Tuning a nanobody against bacterial PncC

The target is PncC, a bacterial nicotinamide-nucleotide amidohydrolase. The site combines helical residues with neighbouring loops and one strand residue, offering both polar and hydrophobic surfaces. All structures and binding effects described here are computed, not measured.

Target sequence: MSELFDSELLDQAAQVLDSARRAGLRIATAETVTGGLVAAALTSVAGASTVFERGFVLYHASVKAVGLGVGPEIAQEHGLVSAAVTEGIANGILEHSAADAGVALTGYAGPTGGNDRDPVGTVYTSAVLRDGKIVTERHVFDGDRTAVKLQAVEAALRLLGDQLGGSDAR

Starting nanobody: QVQLQESGGGLVQAGGSLRLSCAASGNLSSMFLVGWYRQAPGKEREFVAGIIGSTTFYADSVKGRFTISRDNAKNTVYLQMNSLKPEDTAVYYCAAYDLEEDRSYWGQGTQVTVSS

Co-folded model of the target and the binder:
């Protein structure tokens, strides 16, 4: 039986979980465009339950606009797919879960959507660490809806892993 | 494209009430988020109230005193302002966010002055 995710992505998920475990931190996700695929990648690794606290799926526009404590004025000014909304959702992970770190995403996977500023393939990722900085990236990924979503999963795992690596007690 | 026009502002004594209207030239019911903002002299524009579908949102400073509502048949959004205070004095703006265009349209504003 083929894995749901390729081995490279699963190795990445395992590294994120190992980093969280070494740091003594719990992690959570808040996903829009990826629909839960980041959480699915993390939970495909044995032992994820020791550090993965929860995943939020904020899919409908009405939930993205105000989900996890994001105020509607942020969407009014910046748009629902934006660095500002994604950062708000990421901060909301820490306020609405027991996690110490998390990653959030917004984006347009297509085939419809997007706009002149943010075409189809645009994904914002924000990673947050309690008592740390919030880091946000913007990507414009190539490919169809599935390819955009999987690239977004990879980017989210990498960004979260980077934040957790900086928190090691080395 | 949507054009928005506010009306209903004016001078009112503290404790009084006003009802603002925001009439749209385009289809307001297709707008994802419609809201009211205000700007007092020398200050940044701030959120007052918003509506997404049937769900309403309010700034803490107006919660319990202001009510936002929408009448899709009239293509209009309202802000009922009760128990007005001098600190509510501002130019009030209506805004509508188009989800498909990922942009907001803003009205020109209406002055509300609350005398003590």
């Amino acid at each position: 039986m083929s894995e749901l995710f390729d081995s490279e992505l699963l190795d990445q998920a395992a590294q994120v979980l190992d980093s969280a475990r070494r740091a003594g931190l719990r992690i959570a996700t808040a996903e829009t465009v990826t629909g839960g695929l980041v959480a699915a990648a993390l939970t495909s690794v044995a032992g994820a339950s020791t550090v993965f606290e929860r995943g939020f799926v904020l899919y409908h526009a009405s939930v993205k606009a105000v989900g996890l404590g994001v105020g509607p004025e942020i969407a009014q000014e910046h748009g629902l797919v934006s660095a500002a909304v994604t950062e708000g959702i990421a901060n909301g992970i820490l306020e609405h879960s027991a996690a110490d770190a998390g990653v959030a995403l917004t984006g347009y996977a297509g085939p419809t959507g997007g706009n002149d500023r943010d075409p189809v393939g645009t994904v914002y990722t924000s990673a947050v660490l309690r008592d740390g900085k919030i880091v946000t990236e913007r990507h414009v990924f190539d490919g169809d809806r599935t390819a955009v979503k999987l690239q977004a999963v990879e980017a989210a795992l990498r960004l979260l892993g980077d934040q957790l690596g900086g928190s090691d007690a080395r | 494209q949507v054009q928005l026009q506010e009306s209903g502002g004016g001078l009112v004594q503290a404790g009084g009430s006003l009802r603002l209207s925001c009439a749209a030239s385009g289809n307001l019911s297709s707008m994802f988020l419609v809201g009211w903002y205000r700007q007092a002299p020398g200050k940044e524009r701030e959120f007052v109230a918003g509506i997404i579908g049937s769900t309403t949102f309010y700034a803490d400073s107006v919660k319990g005193r202001f009510t936002i509502s929408r009448d899709n048949a009239k293509n209009t959004v309202y802000l009922q302002m009760n128990s007005l205070k001098p600190e509510d004095t501002a130019v009030y703006y209506c805004a509508a966010y188009d989800l498909e265009e990922d942009r907001s349209y803003w009205g020109q504003g209406t002055q509300v002055t609350v005398s003590s």

Numbering is sequential along each chain, not by an antibody scheme. Each step mutates the parent, the nanobody that is best so far.

We begin with Y97I in CDR3. Tyr97 packs against the target's Gly79 and Leu80 and hydrogen-bonds to the Leu80 backbone. The mutant comes out behind in the prediction. Ile97 touches Ala75 and Gln76 instead, and the binder's Phe32 loses contacts too. The short, branched side chain probably cannot reach Leu80.

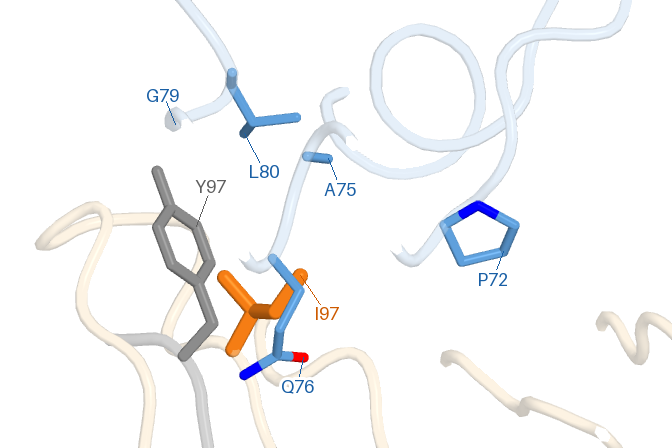
Y97I near Gln76, Gly79 and Leu80, with the old side chain gray, the new one orange and target residues blue. Here and below, any dashes link polar atoms that lie close in one sampled model; the description keeps to bonds found in a majority of the models.

A95K changes a small CDR3 residue resting on the target's Gln76. The result is a large predicted loss, with no reliable binding arrangement. A long, charged lysine likely finds no room there.

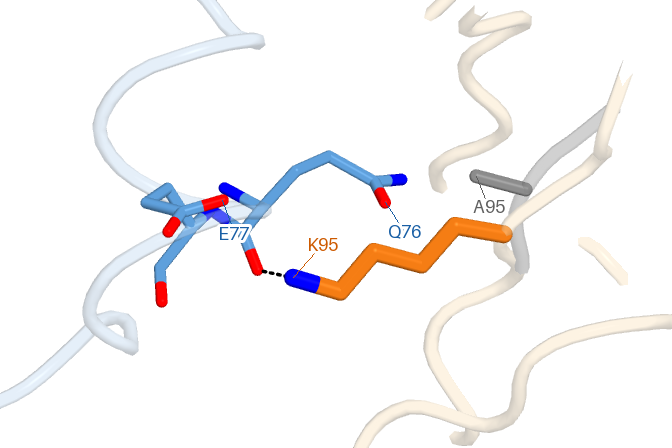
A95K with the target's Gln76 and Glu77.

F32I+L33Y alters CDR1, where Phe32 covers the target's Ala61, Ser62 and Ala65, and Leu33 meets Pro72 and Gln76. The pair is predicted to be deleterious. Tyr33 keeps leucine's partners, but Ile32 makes no lasting contact. Losing the phenyl ring may be the cost, though the two effects cannot be separated.

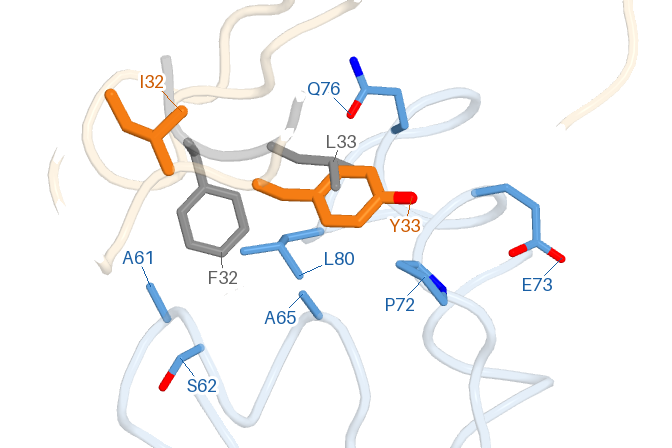
F32I+L33Y with target residues including Ala61, Ser62, Pro72 and Gln76.

A95L+S104H changes two CDR3 residues at the target's Gln76: Ala95 packs against it, and Ser104 hydrogen-bonds to its side chain and backbone. This variant comes out far behind in the prediction. No dependable complex emerges, perhaps because either larger residue, or both, crowds the glutamine.

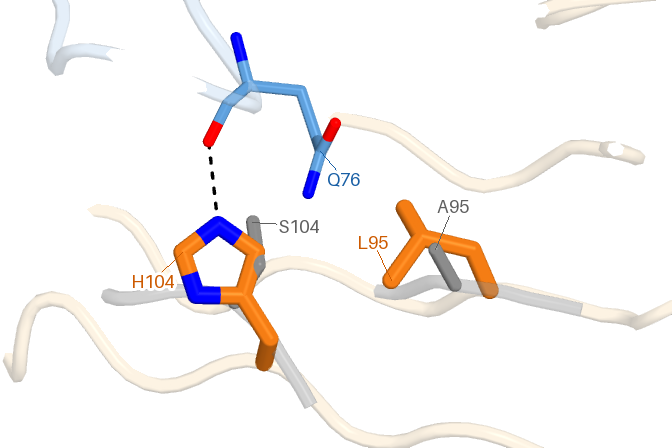
A95L+S104H with the target's Gln76.

E100N removes a charge from CDR3, at a glutamate with no stable target contact. It gives a predicted gain and joins the parent. Asn100 only grazes the target's Gly114 and Asn115, while the binder's Asp102 trades a hydrogen bond to Asn115 for one to the Val81 backbone. The benefit may be indirect, through a resettled loop or less negative charge near an acidic target.

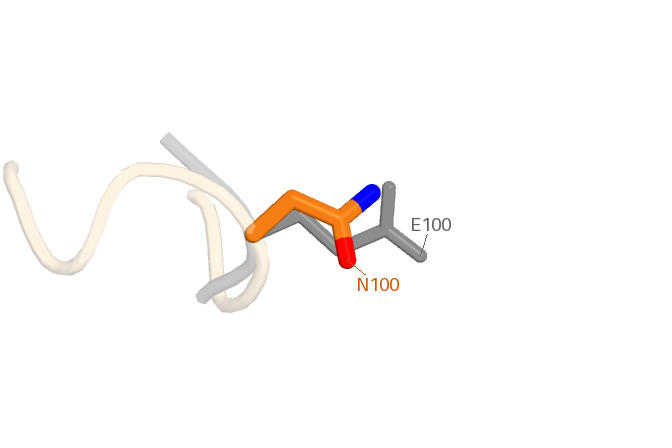
E100N, with no target residue near enough to be drawn.

Next is L33N+S104L. In this parent, Leu33 lies against the target's Ala75 and Gln76, and Ser104 both packs on and hydrogen-bonds to Gln76. The pair is predicted to be strongly deleterious, leaving the binder without a convincing placement. One hydrophobic contact turns polar and one hydrogen-bonding hydroxyl disappears; either could be responsible.

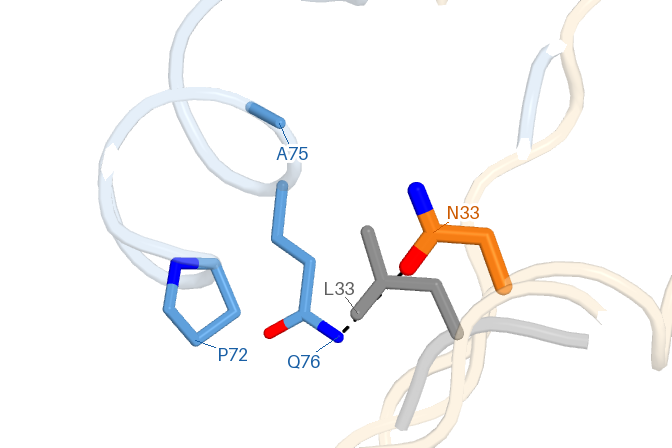
L33N with the target's Pro72, Ala75 and Gln76.

S104R changes that serine alone, the partner of Gln76's side chain and backbone. A large predicted loss follows, and the model cannot place the binder reliably. Arginine can donate hydrogen bonds, but it is probably too long to reproduce serine's close fit.

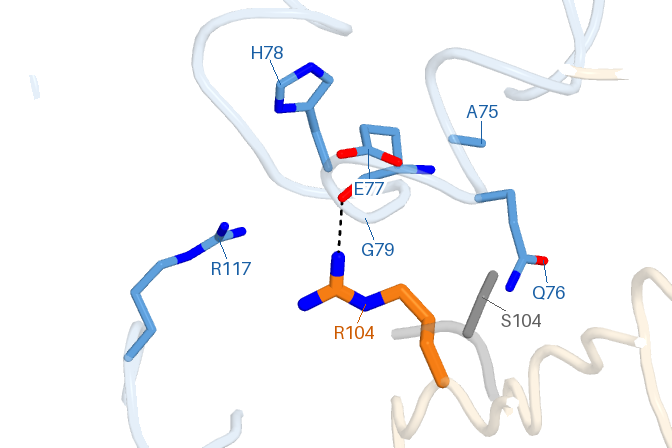
S104R with the target's Ala75 to Gly79 and Arg117.

G35K adds a side chain to a CDR1 glycine whose backbone hydrogen-bonds to the target's Gln76. The mutant falls far behind in the prediction, with no trustworthy docking. Glycine presumably leaves space that the target helix needs.

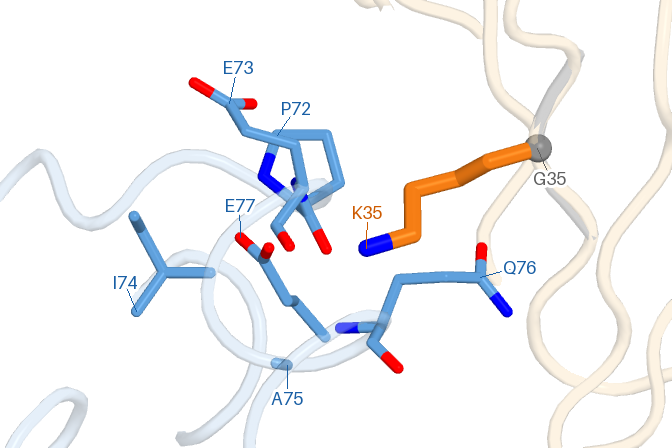
G35K laid onto the parent's pose, with the target's Pro72 to Glu77.

D102N swaps a CDR3 carboxylate for an amide. Asp102 packs against the target's Gly79, hydrogen-bonds to Tyr108 and the Leu80 and Val81 backbones, and engages Arg117 through a salt bridge and a backbone hydrogen bond. The mutation is predicted to be beneficial and is carried forward. Asn102 keeps everything except the Arg117 contacts. A neutral amide may be cheaper to bury while offering much the same shape, so a salt bridge is not automatically worth keeping.

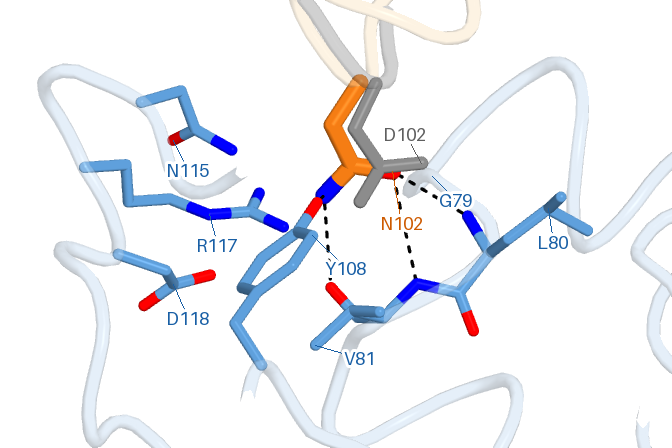
D102N with target residues including Leu80, Val81, Tyr108 and Arg117.

I52V+Y97L pairs a CDR2 mutation with one in CDR3. Ile52 touches the target's Ser62, while Tyr97 contacts Gly79 and Leu80, including the Leu80 backbone. The variant comes out ahead in the prediction and becomes the parent. Val52 still meets Ser62. Leu97 gives up the hydrogen bond but stays on Leu80, joined by the binder's Leu99. A snugger fit at either position could explain the gain.

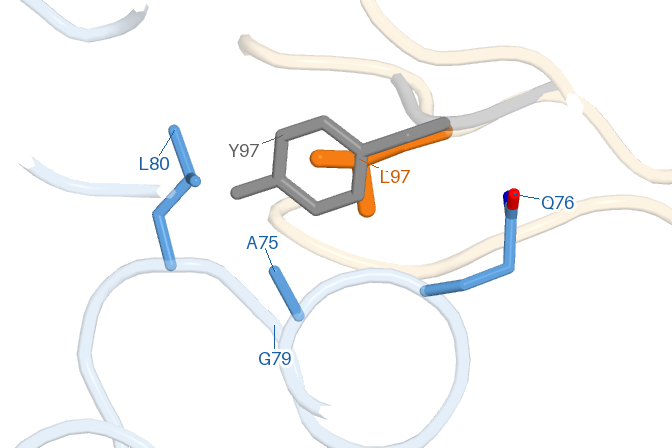
Y97L with the target's Ala75, Gln76, Gly79 and Leu80.

V52Y puts an aromatic ring in place of the valine on the target's Ser62. This is a predicted loss. Tyr52 packs against Ala61, Ser62, Ala65 and Val66 and hydrogen-bonds to the Ala61 backbone, but the binder's Trp106 leaves Gln76. The bulk may lever the binder out of its preferred seat: more local contact need not improve the whole interface.

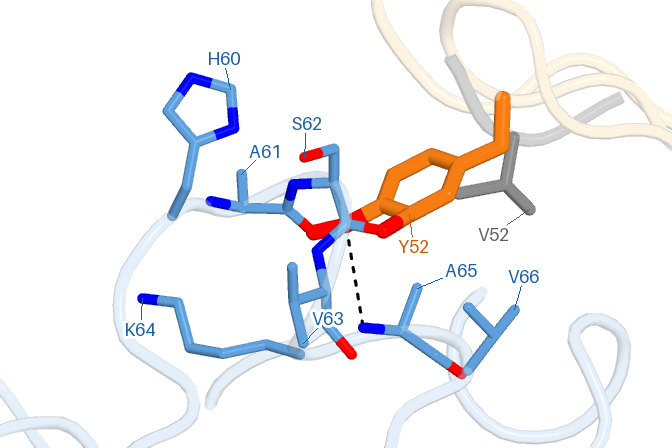
V52Y with the target's His60 to Val66.

F32G+S104P replaces the ring on the target's Ala61 and Ser62 and the serine bonded to Gln76. The prediction puts it far behind. Gly32 has no lasting contact, Pro104 merely brushes Gln76, and the binder's Gly35 and Tyr37 lose their hydrogen bonds to that glutamine. Lost packing and a disrupted polar network are both plausible causes.

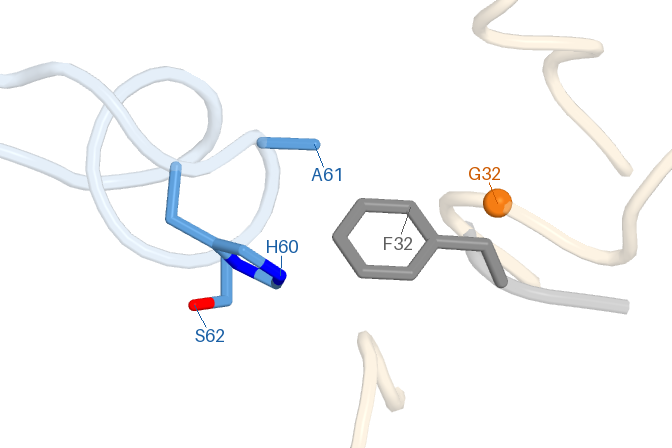
F32G with the target's His60, Ala61 and Ser62.

L97Y restores tyrosine where leucine packs against the target's Leu80. It is predicted to be neutral, so Leu97 stays. Tyr97 covers Gly79 and Leu80, while the binder's Leu99 loses Leu80. Either residue apparently serves, which suggests that I52V supplied the earlier pair's gain, although Val52's contacts do not show why.

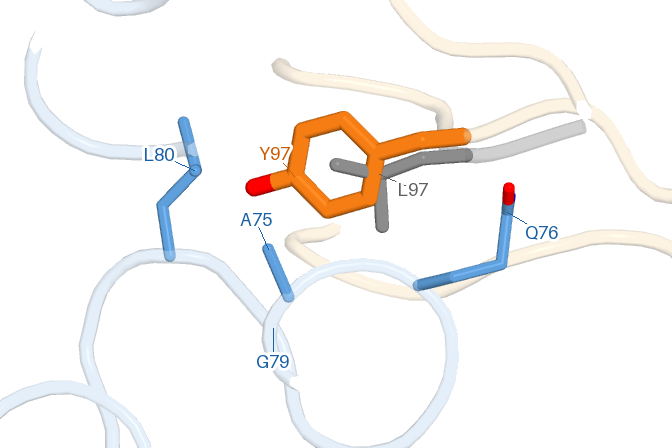
L97Y with the target's Ala75, Gln76, Gly79 and Leu80.

N102M replaces the asparagine that sits on the target's Gly79 and bonds to Leu80, Val81 and Tyr108. The predicted loss is large, and no credible complex forms. Methionine is longer and lacks the amide, likely leaving those polar groups without partners.

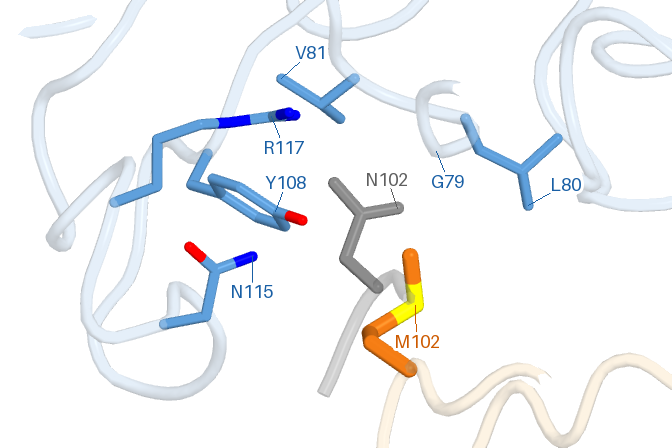
N102M with target residues including Leu80, Val81 and Tyr108.

G35L puts a hydrophobic side chain on the glycine whose backbone bonds to the target's Gln76. It is predicted to be strongly deleterious. Leu35 packs against Pro72, Glu73 and Gln76, but the backbone bond disappears and the binder's Phe32 leaves Ala61 and Ser62. Since lysine also fares poorly here, bulk seems to be the problem, more than charge.

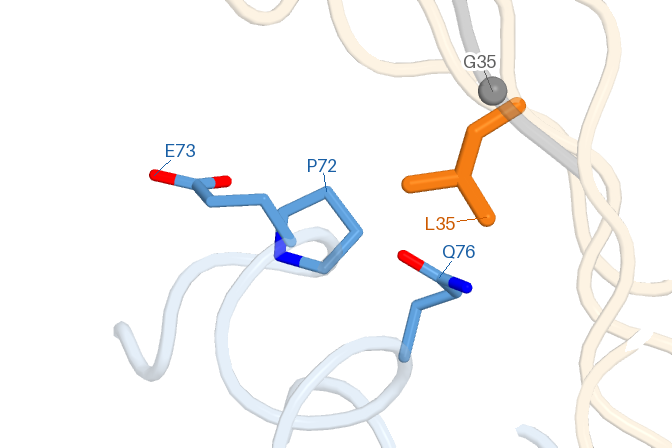
G35L with the target's Pro72, Glu73 and Gln76.

L33Y+N102T changes the leucine on the target's Gln76 and the asparagine bonded to Leu80, Val81 and Tyr108. The pair comes out far behind in the prediction. The binder shifts, Tyr33 meets Pro72 and Gln76, and Thr102 retains only a faint contact with Leu80. Threonine may be too short for that network, but tyrosine could also drive the shift.

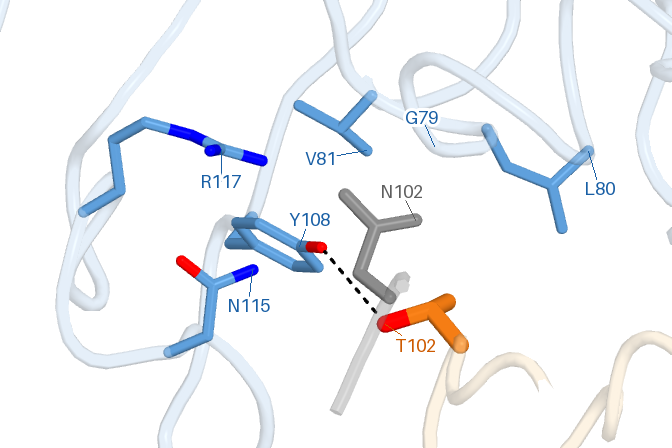
N102T with target residues including Leu80, Val81 and Tyr108.

The best design overall carries I52V+Y97L+E100N+D102N. It comes out far ahead of the start in the prediction, with a confidently modelled interface.

Final nanobody: QVQLQESGGGLVQAGGSLRLSCAASGNLSSMFLVGWYRQAPGKEREFVAGIVGSTTFYADSVKGRFTISRDNAKNTVYLQMNSLKPEDTAVYYCAALDLNENRSYWGQGTQVTVSS

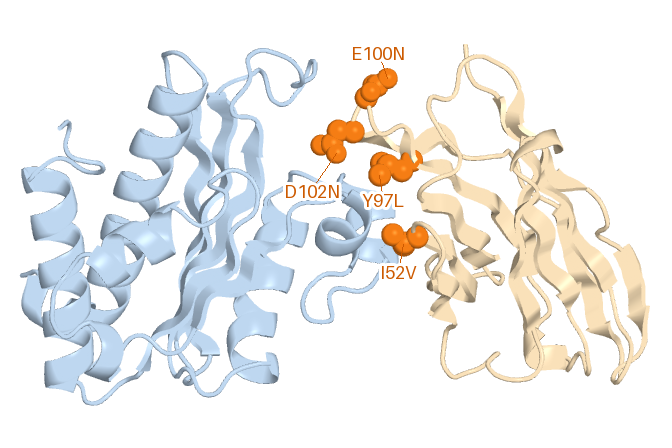
The whole final complex, with the target pale blue, the binder pale orange and the mutated side chains as orange spheres.

The predictions favor a close enclosure of the target's Gln76. The binder's Gly35, Tyr37 and Ser104 supply hydrogen bonds, while Leu33, Ala95 and Trp106 pack around it. Keep positions 35, 95 and 104 small, since every enlargement tried there brings a large predicted loss.

At the target's Gly79 to Val81 loop and Tyr108, the predictions favor a compact hydrogen-bonding residue at binder position 102, with asparagine ahead of aspartate and methionine far behind. Position 97 takes leucine or tyrosine to reach Leu80, whereas isoleucine appears to fall short. Asparagine is preferred to glutamate at 100.

On the target's Ala61 and Ser62, the favored binder residues are a small valine at 52, avoiding tyrosine, and probably Phe32, though it is only mutated in pairs. The binder's Phe47 and Phe57 on Pro72, and its Arg45 salt bridge to Glu77, complete the modelled interface but remain untested by mutation.